Reading a minibinder interface on a DUF2764 family protein

A phenylalanine stands out from one helix of the target, a DUF2764 family protein from Methylococcaceae. In the starting design, a minibinder of 64 residues, side chains from two helices gather around its ring. Every structure and binding outcome described here comes from a predictive model, and none is measured.

Target sequence: MKDDYYTVVASFPHLPYFAGAERLPLSRLRLEQRLRMLDGDESRQIVQAEFLAGWRMPAGKLGGGNIATHYKKTLQSISQPVLREFVEYRLDIQTVVAALRMRLAGRDPKQYPGTWGIGRLVKHIEAHWDAADFRLGTTFPWLNEAGSYLAAGDAMALDRLLMDVVWRHLSRLGDTNSFGFEPIVAFVFKWDILQAWLQRDASAAKQRFQTLIEEIKHVQ

Starting binder sequence: MTQKEIILEAFLFFARIYKDEGEKPDREVFKSVAKYFGEFKSEEELERYTDKILKEAIKEVEKE

Folding the sequences together gives this model.
């Protein structure tokens, strides 16, 4: 079992920091081929985690009660402890950002019709609503910066900030236990961030008639 | 799981949510999901694939 993780991890190419990358070092198909070396249950759980925590997945846009219920059910089926903790971390970030948006809109979480957030921080945030950082500033030191981007309507800056936050978290995670599942989670979700970043650059380039800019700036 | 199987599973997951919310599935959401897991040569290929699999997913969810 440990040998399976080591072999899988050894097959992963280096991922450059997302904002400096010009291309994916590994295609989605090649990533999937590597992950098939895992136990079938572990492979399935990674896919389920991508449904909940994938960068381009609609999770951050959904605040309805039924979406929260489906996410909780799927989260319960993710038993691999490293993967589960990462998904919960991602849901915590989404919940904190949802709370910042709700405050900016002047809305009270106690009067929200249905579920406004998912996971372990919902009650804490409600209890500390009057504090500017919800008393989470040590845990999420980026909160004030995120709030500033939200107030300015700067969605691209917010997204880049959150990508950087999660990327650095994954970097620390991947260095924790070289024979464990941690490097696998780190690689999969760094790859996810990198793909999301590169796709966003391509879209921006298109919208501005940016073929020339792509050729000048090595945008792929 | 194959890439196509993963995309169908993802479409079923989100289609169930739309059904439970009583909302019409948003094609752009499913296009983003397909693009996340798949590799497509053109926007037209992505759209055709998305429409095909979304129809299958909606049909399957309605049987439940």
């Amino acid at each position: 079992m440990k040998d399976d993780y080591y072999t899988v991890v050894a097959s992963f190419p280096h991922l450059p920091y997302f904002a400096g990358a010009e291309r994916l070092p590994l295609s989605r198909l090649r990533l999937e081929q590597r992950l098939r070396m895992l136990d079938g249950d572990e492979s399935r759980q990674i896919v389920q985690a991508e449904f909940l925590a994938g960068w381009r997945m609609p999770a951050g846009k959904l605040g309805g009660g039924n979406i929260a219920t489906h996410y909780k059910k799927t989260l319960q089926s993710i038993s691999q402890p490293v993967l589960r903790e990462f998904v919960e971390y991602r849901l915590d970030i989404q919940t904190v950002v949802a709370a910042l948006r709700m405050r900016l809109a002047g809305r009270d979480p106690k009067q929200y019709p249905g579920t406004w957030g998912i996971g372990r921080l919902v009650k804490h945030i409600e209890a500390h609503w009057d504090a500017a950082d919800f008393r989470l500033g040590t845990t999420f030191p980026w909160l004030n910066e995120a709030g500033s981007y939200l107030a300015a309507g700067d969605a691209m800056a917010l997204d880049r900030l959150l990508m950087d936050v999660v990327w650095r978290h994954l970097s620390r995670l991947g260095d924790t236990n070289s024979f464990g599942f941690e490097p696998i989670v780190a690689f999969v979700f760094k790859w996810d961030i990198l793909q999301a970043w590169l796709q966003r650059d391509a879209s921006a380039a298109k919208q501005r008639f940016q073929t020339l800019i792509e050729e000048i700036k090595h945008v792929q | 799981m194959t890439q196509k199987e993963i995309i169908l599973e993802a479409f079923l997951f989100f289609a169930r949510i739309y059904k439970d919310e009583g909302e019409k599935p948003d094609r752009e959401v499913f296009k983003s999901v397909a693009k996340y897991f798949g590799e497509f040569k053109s926007e037209e290929e992505l759209e055709r694939y998305t429409d095909k699999i979304l129809k299958e997913a909606i049909k399957e969810v309605e049987k439940e």

That ring is target Phe51, and its neighbours are Glu9, Ala10 and Phe13 from the binder's first helix and Phe37 from its second. Each candidate is made from the running best, initially the starting design, and compared with it.

The first candidate changes isoleucine 6 to lysine, and the bottom line is poorer predicted binding. Binder Ile6, in the first helix, rests against target Val47. Lysine puts a charge where that hydrophobic contact was, which may be the cost, but the model cannot place this candidate reliably enough to show new contacts. The starting design stays.

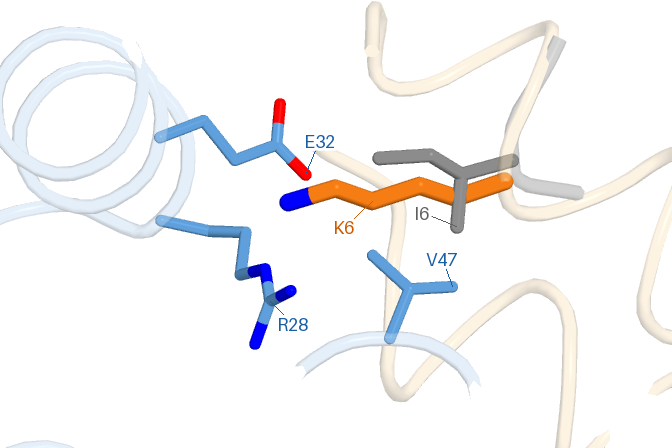
Isoleucine 6 to lysine, laid onto the earlier pose near target Arg28, Glu32 and Val47, with the old side chain gray, the new one orange and the target's residues blue. Only one of the repeated predictions is pictured each time, with dashes for its possible hydrogen bonds; the discussion ignores those that don't recur across predictions.

Introduce phenylalanine 13 to methionine, phenylalanine 14 to aspartate and lysine 35 to arginine, and you get a decline in predicted binding. Binder Phe13 lies against target Phe51 and Tyr71, and binder Phe14 against target Met57 and Pro58, while Lys35 only grazes the target. No dependable arrangement emerges afterwards. Removing two rings and bringing a carboxylate to a nonpolar surface is a plausible cause, although the substitutions cannot be judged separately.

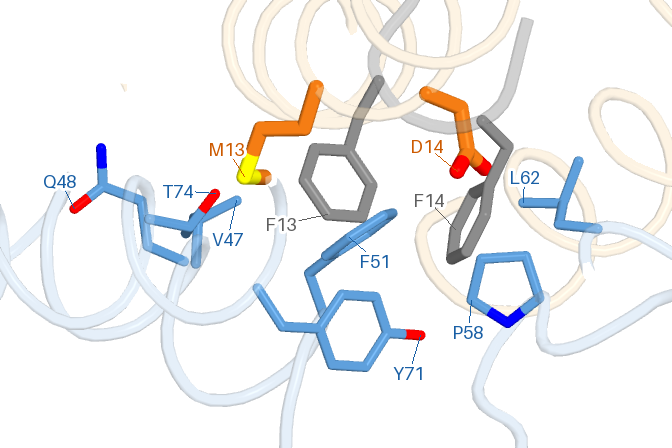
Phenylalanine 13 to methionine and phenylalanine 14 to aspartate, with target Phe51, Pro58 and Tyr71 among the residues drawn.

Tyrosine 18 to phenylalanine, in the binder's first helix, is predicted to favor binding. Tyr18 has no consistent partner on the target, whereas Phe18 settles against Leu62 in a target loop. The only chemical difference is a hydroxyl, so the likely explanation is that a wholly nonpolar ring suits the leucine better. This candidate becomes the running best.

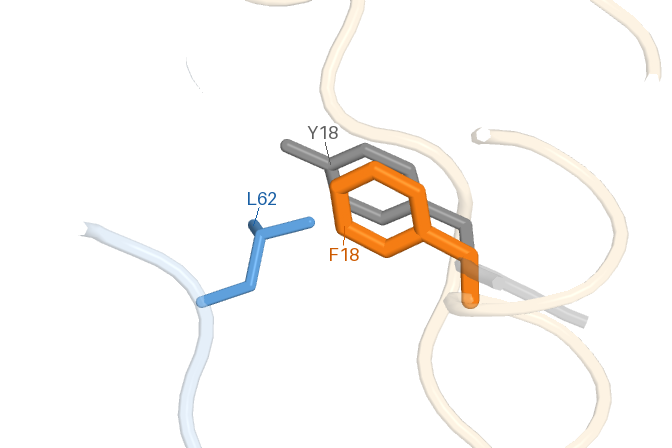
Tyrosine 18 to phenylalanine beside target Leu62.

For binding to the target, the combination of isoleucine 6 to lysine, glutamate 21 to glutamine and lysine 35 to glutamate is predicted to be highly beneficial. Binder Lys6 keeps the contact with target Val47 and adds a salt bridge to target Glu32, despite the like charge of target Arg28 nearby. Binder Glu21 hydrogen bonds to the backbone of target Asn66; Gln21 bonds instead to the backbone of target Gly63 and Gly64. An amide can donate as well as accept hydrogen bonds, which may suit this glycine-rich loop. Binder position 35 only brushes target Arg56, before and after.

Elsewhere, binder Phe13 gains target Thr74 and binder Ser32 gains target Pro58, while some contacts lapse, including that of binder Phe14 with Pro58. No single substitution can take the credit, and since Lys6 alone sets the starting design back, its value may depend on its surroundings. All three are carried forward, with Phe18, in the new running best.

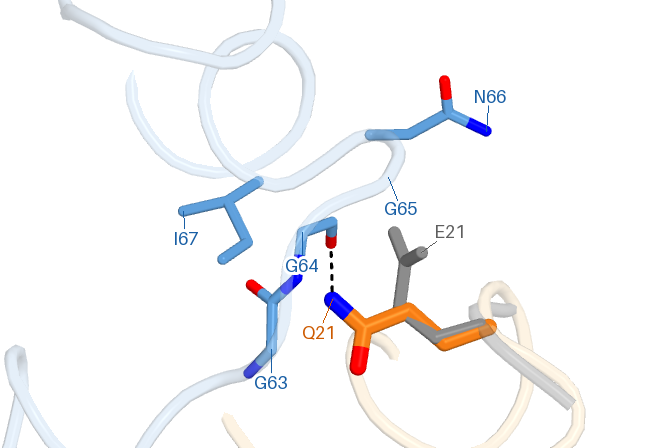
Glutamate 21 to glutamine beside target Gly63, Gly64, Gly65, Asn66 and Ile67.

By the model's reckoning, the candidate with phenylalanine 14 to serine, tyrosine 36 to asparagine and phenylalanine 37 to methionine is a much weaker binder than the running best. All three original rings touch target Met57, and binder Tyr36 also hydrogen bonds to target Glu50. Without them the binder sits differently: its Ser14 meets target Phe51 and His70, and its Asn36 and Met37 lie against target Pro58. Smaller side chains probably cannot replace the aromatic cover around Met57.

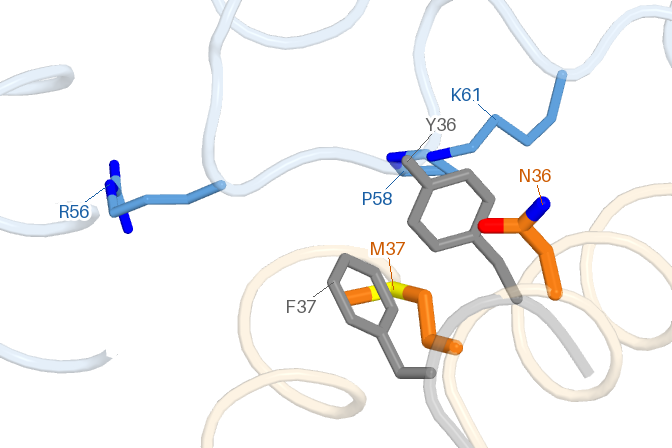
Tyrosine 36 to asparagine and phenylalanine 37 to methionine, with the old binder laid onto the new pose near target Arg56, Pro58 and Lys61.

The bottom line on phenylalanine 14 to tyrosine is much poorer predicted binding. Binder Phe14 contacts target Met57 and Leu62. Tyr14 keeps Leu62, trades Met57 for target Pro58 and Ala59, and hydrogen bonds to the backbone of target Phe51 and Ala59. Meanwhile binder Phe18 loses Leu62, and binder Gln21 loses its bond to target Gly64. Accommodating the hydroxyl seems to disturb the fit along this loop, so new hydrogen bonds need not mean a net gain.

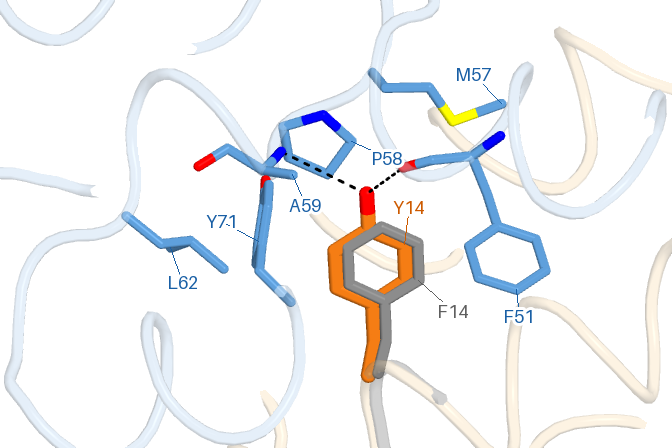
Phenylalanine 14 to tyrosine among target Phe51, Met57, Pro58, Ala59 and Leu62.

Introduce arginine 16 to glycine, tyrosine 36 to phenylalanine and glutamate 39 to lysine, and predicted binding falls steeply. Binder Phe36 retains most of the tyrosine's packing but lacks its hydrogen bonds to target Glu50 and Arg56. Glu39, in a binder loop, bonds to the backbone of target Arg28 and Leu29, whereas Lys39 finds no lasting partner. Binder Arg16 scarcely reaches target His70; Gly16 bonds to it through the backbone, though glycine tends to destabilize helices. The binder shifts, and the lost polar anchors are a reasonable suspect.

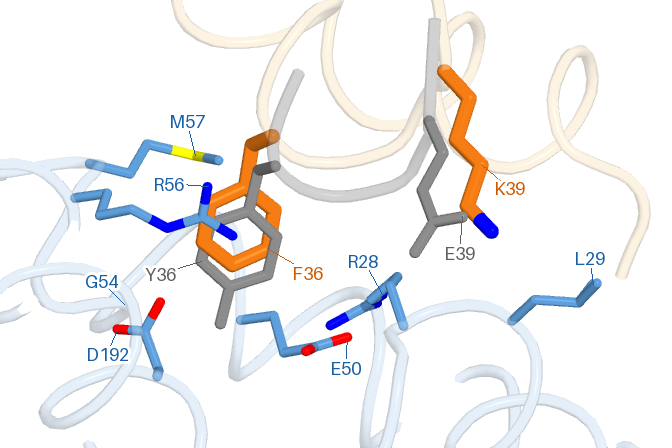
Tyrosine 36 to phenylalanine and glutamate 39 to lysine, with target Arg28, Leu29, Glu50, Arg56 and Asp192.

Valine 29 to histidine, valine 33 to isoleucine and glutamate 35 to threonine, all in the binder's second helix, are together predicted to disfavor binding strongly. Both valines lean on target Pro58, with binder Val33 also reaching target Met57, while binder Glu35 is peripheral. Larger side chains may crowd the proline, but the model offers no reliable placement to check this against.

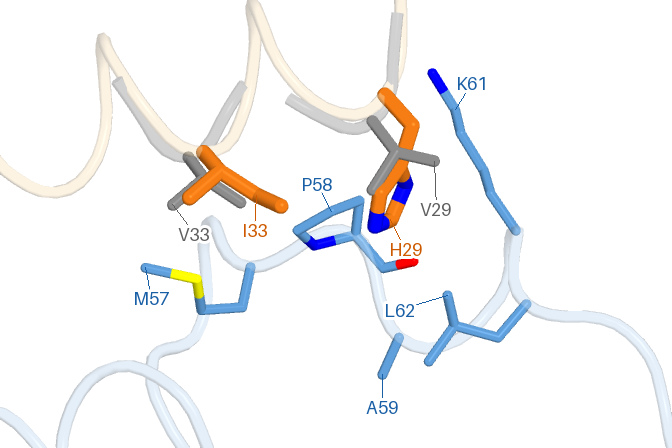
Valine 29 to histidine and valine 33 to isoleucine, laid onto the earlier pose near target Met57, Pro58 and Leu62.

For predicted binding, the set of glutamate 9 to aspartate, tyrosine 36 to glutamate and glutamate 39 to leucine is very detrimental. In the running best, binder Glu9 hydrogen bonds to target Gln48, and binder Tyr36 lies against target Glu50 and Asp192. The new contacts are uncertain, but chemistry suggests several problems. Aspartate has a shorter reach, Glu36 would face two acids, and a leucine side chain cannot bond to the target's backbone as Glu39 does.

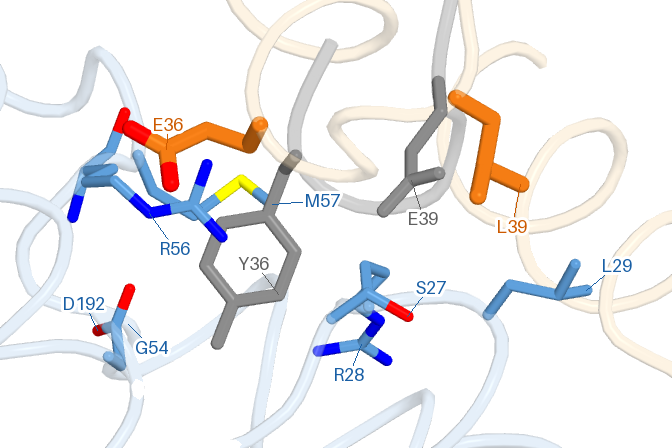
Tyrosine 36 to glutamate and glutamate 39 to leucine, laid onto the earlier pose near target Arg28, Leu29, Met57 and Asp192.

As the model sees it, lysine 6 to arginine, valine 29 to alanine and phenylalanine 37 to tyrosine give a far weaker binder than the running best. Where this candidate sits is unresolved. Arginine keeps the charge that pairs with target Glu32 but changes its shape, alanine offers target Pro58 less surface, and tyrosine brings a hydroxyl toward target Val47, Glu50 and Met57. Any of these could contribute.

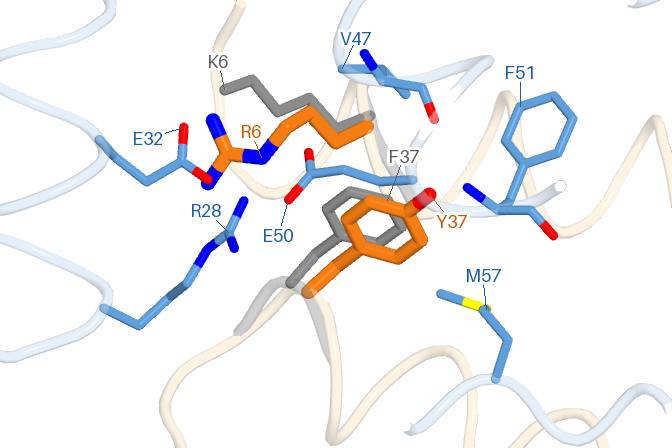
Phenylalanine 37 to tyrosine and lysine 6 to arginine, laid onto the earlier pose near target Glu32, Val47, Glu50 and Met57.

The verdict on phenylalanine 13 to glutamate, aspartate 20 to glycine and tyrosine 36 to glutamate is much poorer computed binding. Binder Phe13 nestles among target Phe51, Leu52, His70, Tyr71 and Thr74, and binder Asp20 hydrogen bonds to that same histidine. The candidate has no convincing docked position. Burying a charge in place of Phe13 is probably costly, glycine gives up the aspartate's bond, and Glu36 again would meet acidic neighbours.

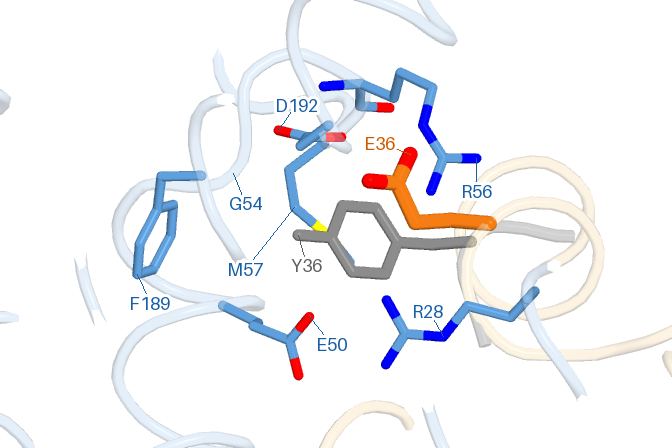
Tyrosine 36 to glutamate, laid onto the earlier pose near target Glu50, Arg56, Met57 and Asp192.

Introduce aspartate 20 to asparagine, valine 29 to aspartate and tyrosine 36 to valine, and the result is a large decline in expected binding. The original residues engage target His70, Pro58 and Glu50, respectively; their replacements cannot be located with confidence. Asparagine is a modest change, but Asp29 would put charge against the proline, and valine has neither the reach nor the hydroxyl of tyrosine.

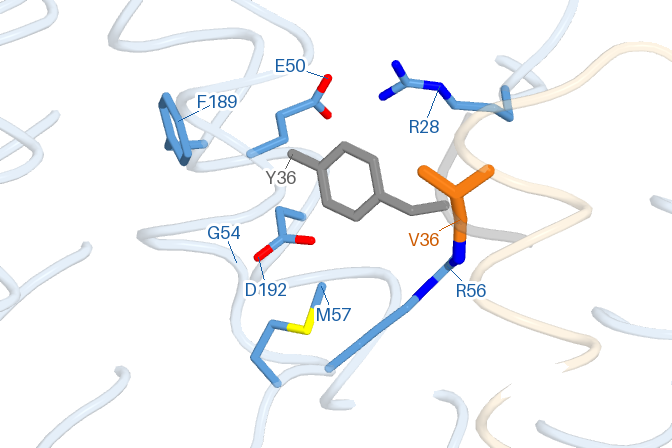
Tyrosine 36 to valine, with target Glu50, Gly54, Arg56, Met57 and Asp192.

Methionine 1 to tyrosine, glutamate 9 to aspartate and alanine 10 to methionine, near the binder's amino terminus, strongly disfavor binding in the prediction. Binder Met1 lies along target Arg44 and Val47, Glu9 reaches target Gln48, and Ala10 sits against target Phe51. With no trustworthy new structure, one can only infer that methionine may not fit the alanine's space, or that the other substitutions spoil their own contacts.

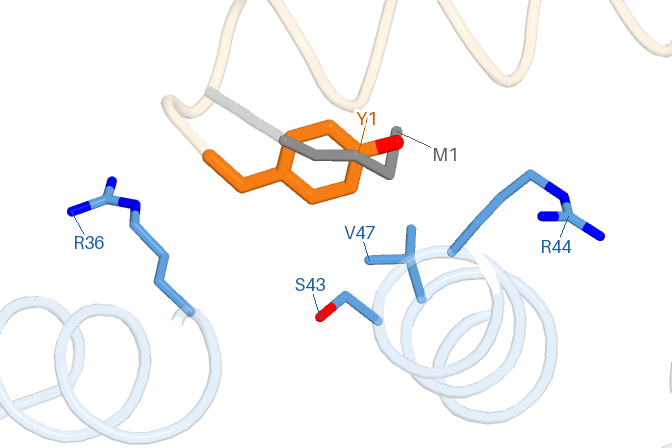
Methionine 1 to tyrosine near target Arg36, Ser43, Arg44 and Val47.

For modelled binding, combining glutamate 9 to glutamine, isoleucine 17 to methionine and glutamine 21 to serine is highly detrimental. The binder's placement becomes uncertain. Serine may be too short to reach the backbone of target Gly63 and Gly64, and flexible methionine may rest less snugly on target His70 than isoleucine does. Glutamine could in principle still bond to target Gln48. The contacts do not clearly explain so large a loss.

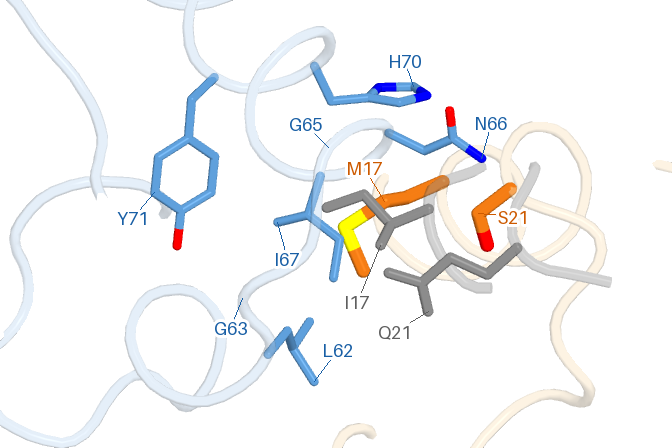
Isoleucine 17 to methionine and glutamine 21 to serine, with target Leu62, Gly63, Asn66 and His70.

By the model's reckoning, phenylalanine 37 to tyrosine alone makes a much weaker binder than the running best. Binder Phe37 fits against target Val47, Glu50 and Met57. With Tyr37 the binder docks differently, and the new side chain hydrogen bonds to target Glu88 and Arg120. The original niche apparently has no good place for a hydroxyl, which may also bear on the earlier candidate containing this substitution.

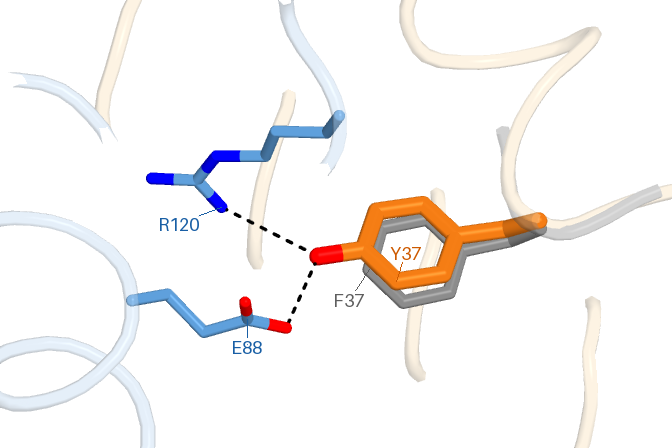
Phenylalanine 37 to tyrosine, with the old binder laid onto the new pose near target Glu88 and Arg120.

The bottom line on methionine 1 to glutamate, glutamate 9 to threonine and aspartate 20 to serine is far poorer predicted binding. The model settles on no clear complex. Glutamate is presumably a poorer partner than methionine for target Val47, even with target Arg44 nearby, and the shorter threonine and serine may miss the hydrogen bonds to target Gln48 and His70.

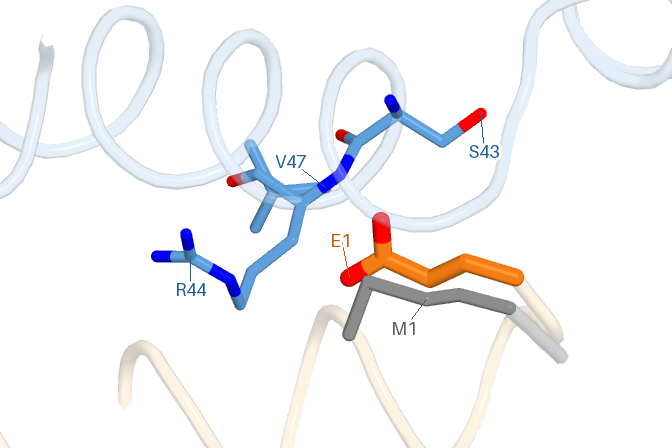
Methionine 1 to glutamate, laid onto the earlier pose near target Ser43, Arg44 and Val47.

The best design overall is the fourth candidate, which carries isoleucine 6 to lysine, tyrosine 18 to phenylalanine, glutamate 21 to glutamine and lysine 35 to glutamate. It is predicted to bind far better than the start, and its interface is modelled with confidence.

Final binder sequence: MTQKEKILEAFLFFARIFKDQGEKPDREVFKSVAEYFGEFKSEEELERYTDKILKEAIKEVEKE

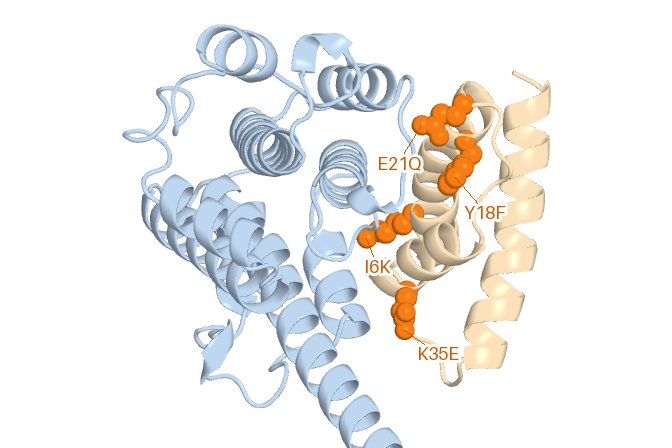
The whole final complex, with the target pale blue, the binder pale orange and the side chains that differ from the start as orange spheres.

The predictions favor a binder with an aromatic core: Phe13 against target Phe51 and Tyr71, Phe14 and Phe18 against target Leu62, and Phe37 against target Val47 and Met57. Single substitutions give the clearest evidence, preferring phenylalanine over tyrosine at binder positions 14, 18 and 37. At binder position 36, tyrosine appears suited to packing while bonding to target Glu50, though it is only ever replaced alongside other residues.

Around that core, the predictions more tentatively favor compact nonpolar side chains at binder positions 10, 29 and 33, facing target Phe51 and Pro58. The preferred rim is polar, with binder Glu9 and Asp20 bonding to target side chains, Gln21 and Glu39 bonding to target backbone, and Lys6 pairing with target Glu32 when accompanied by the other retained substitutions. They argue against charges or extra hydroxyls in the nonpolar core, an acid at binder position 36, added bulk beside the target's proline, and shortening the side chains that hydrogen bond at the rim.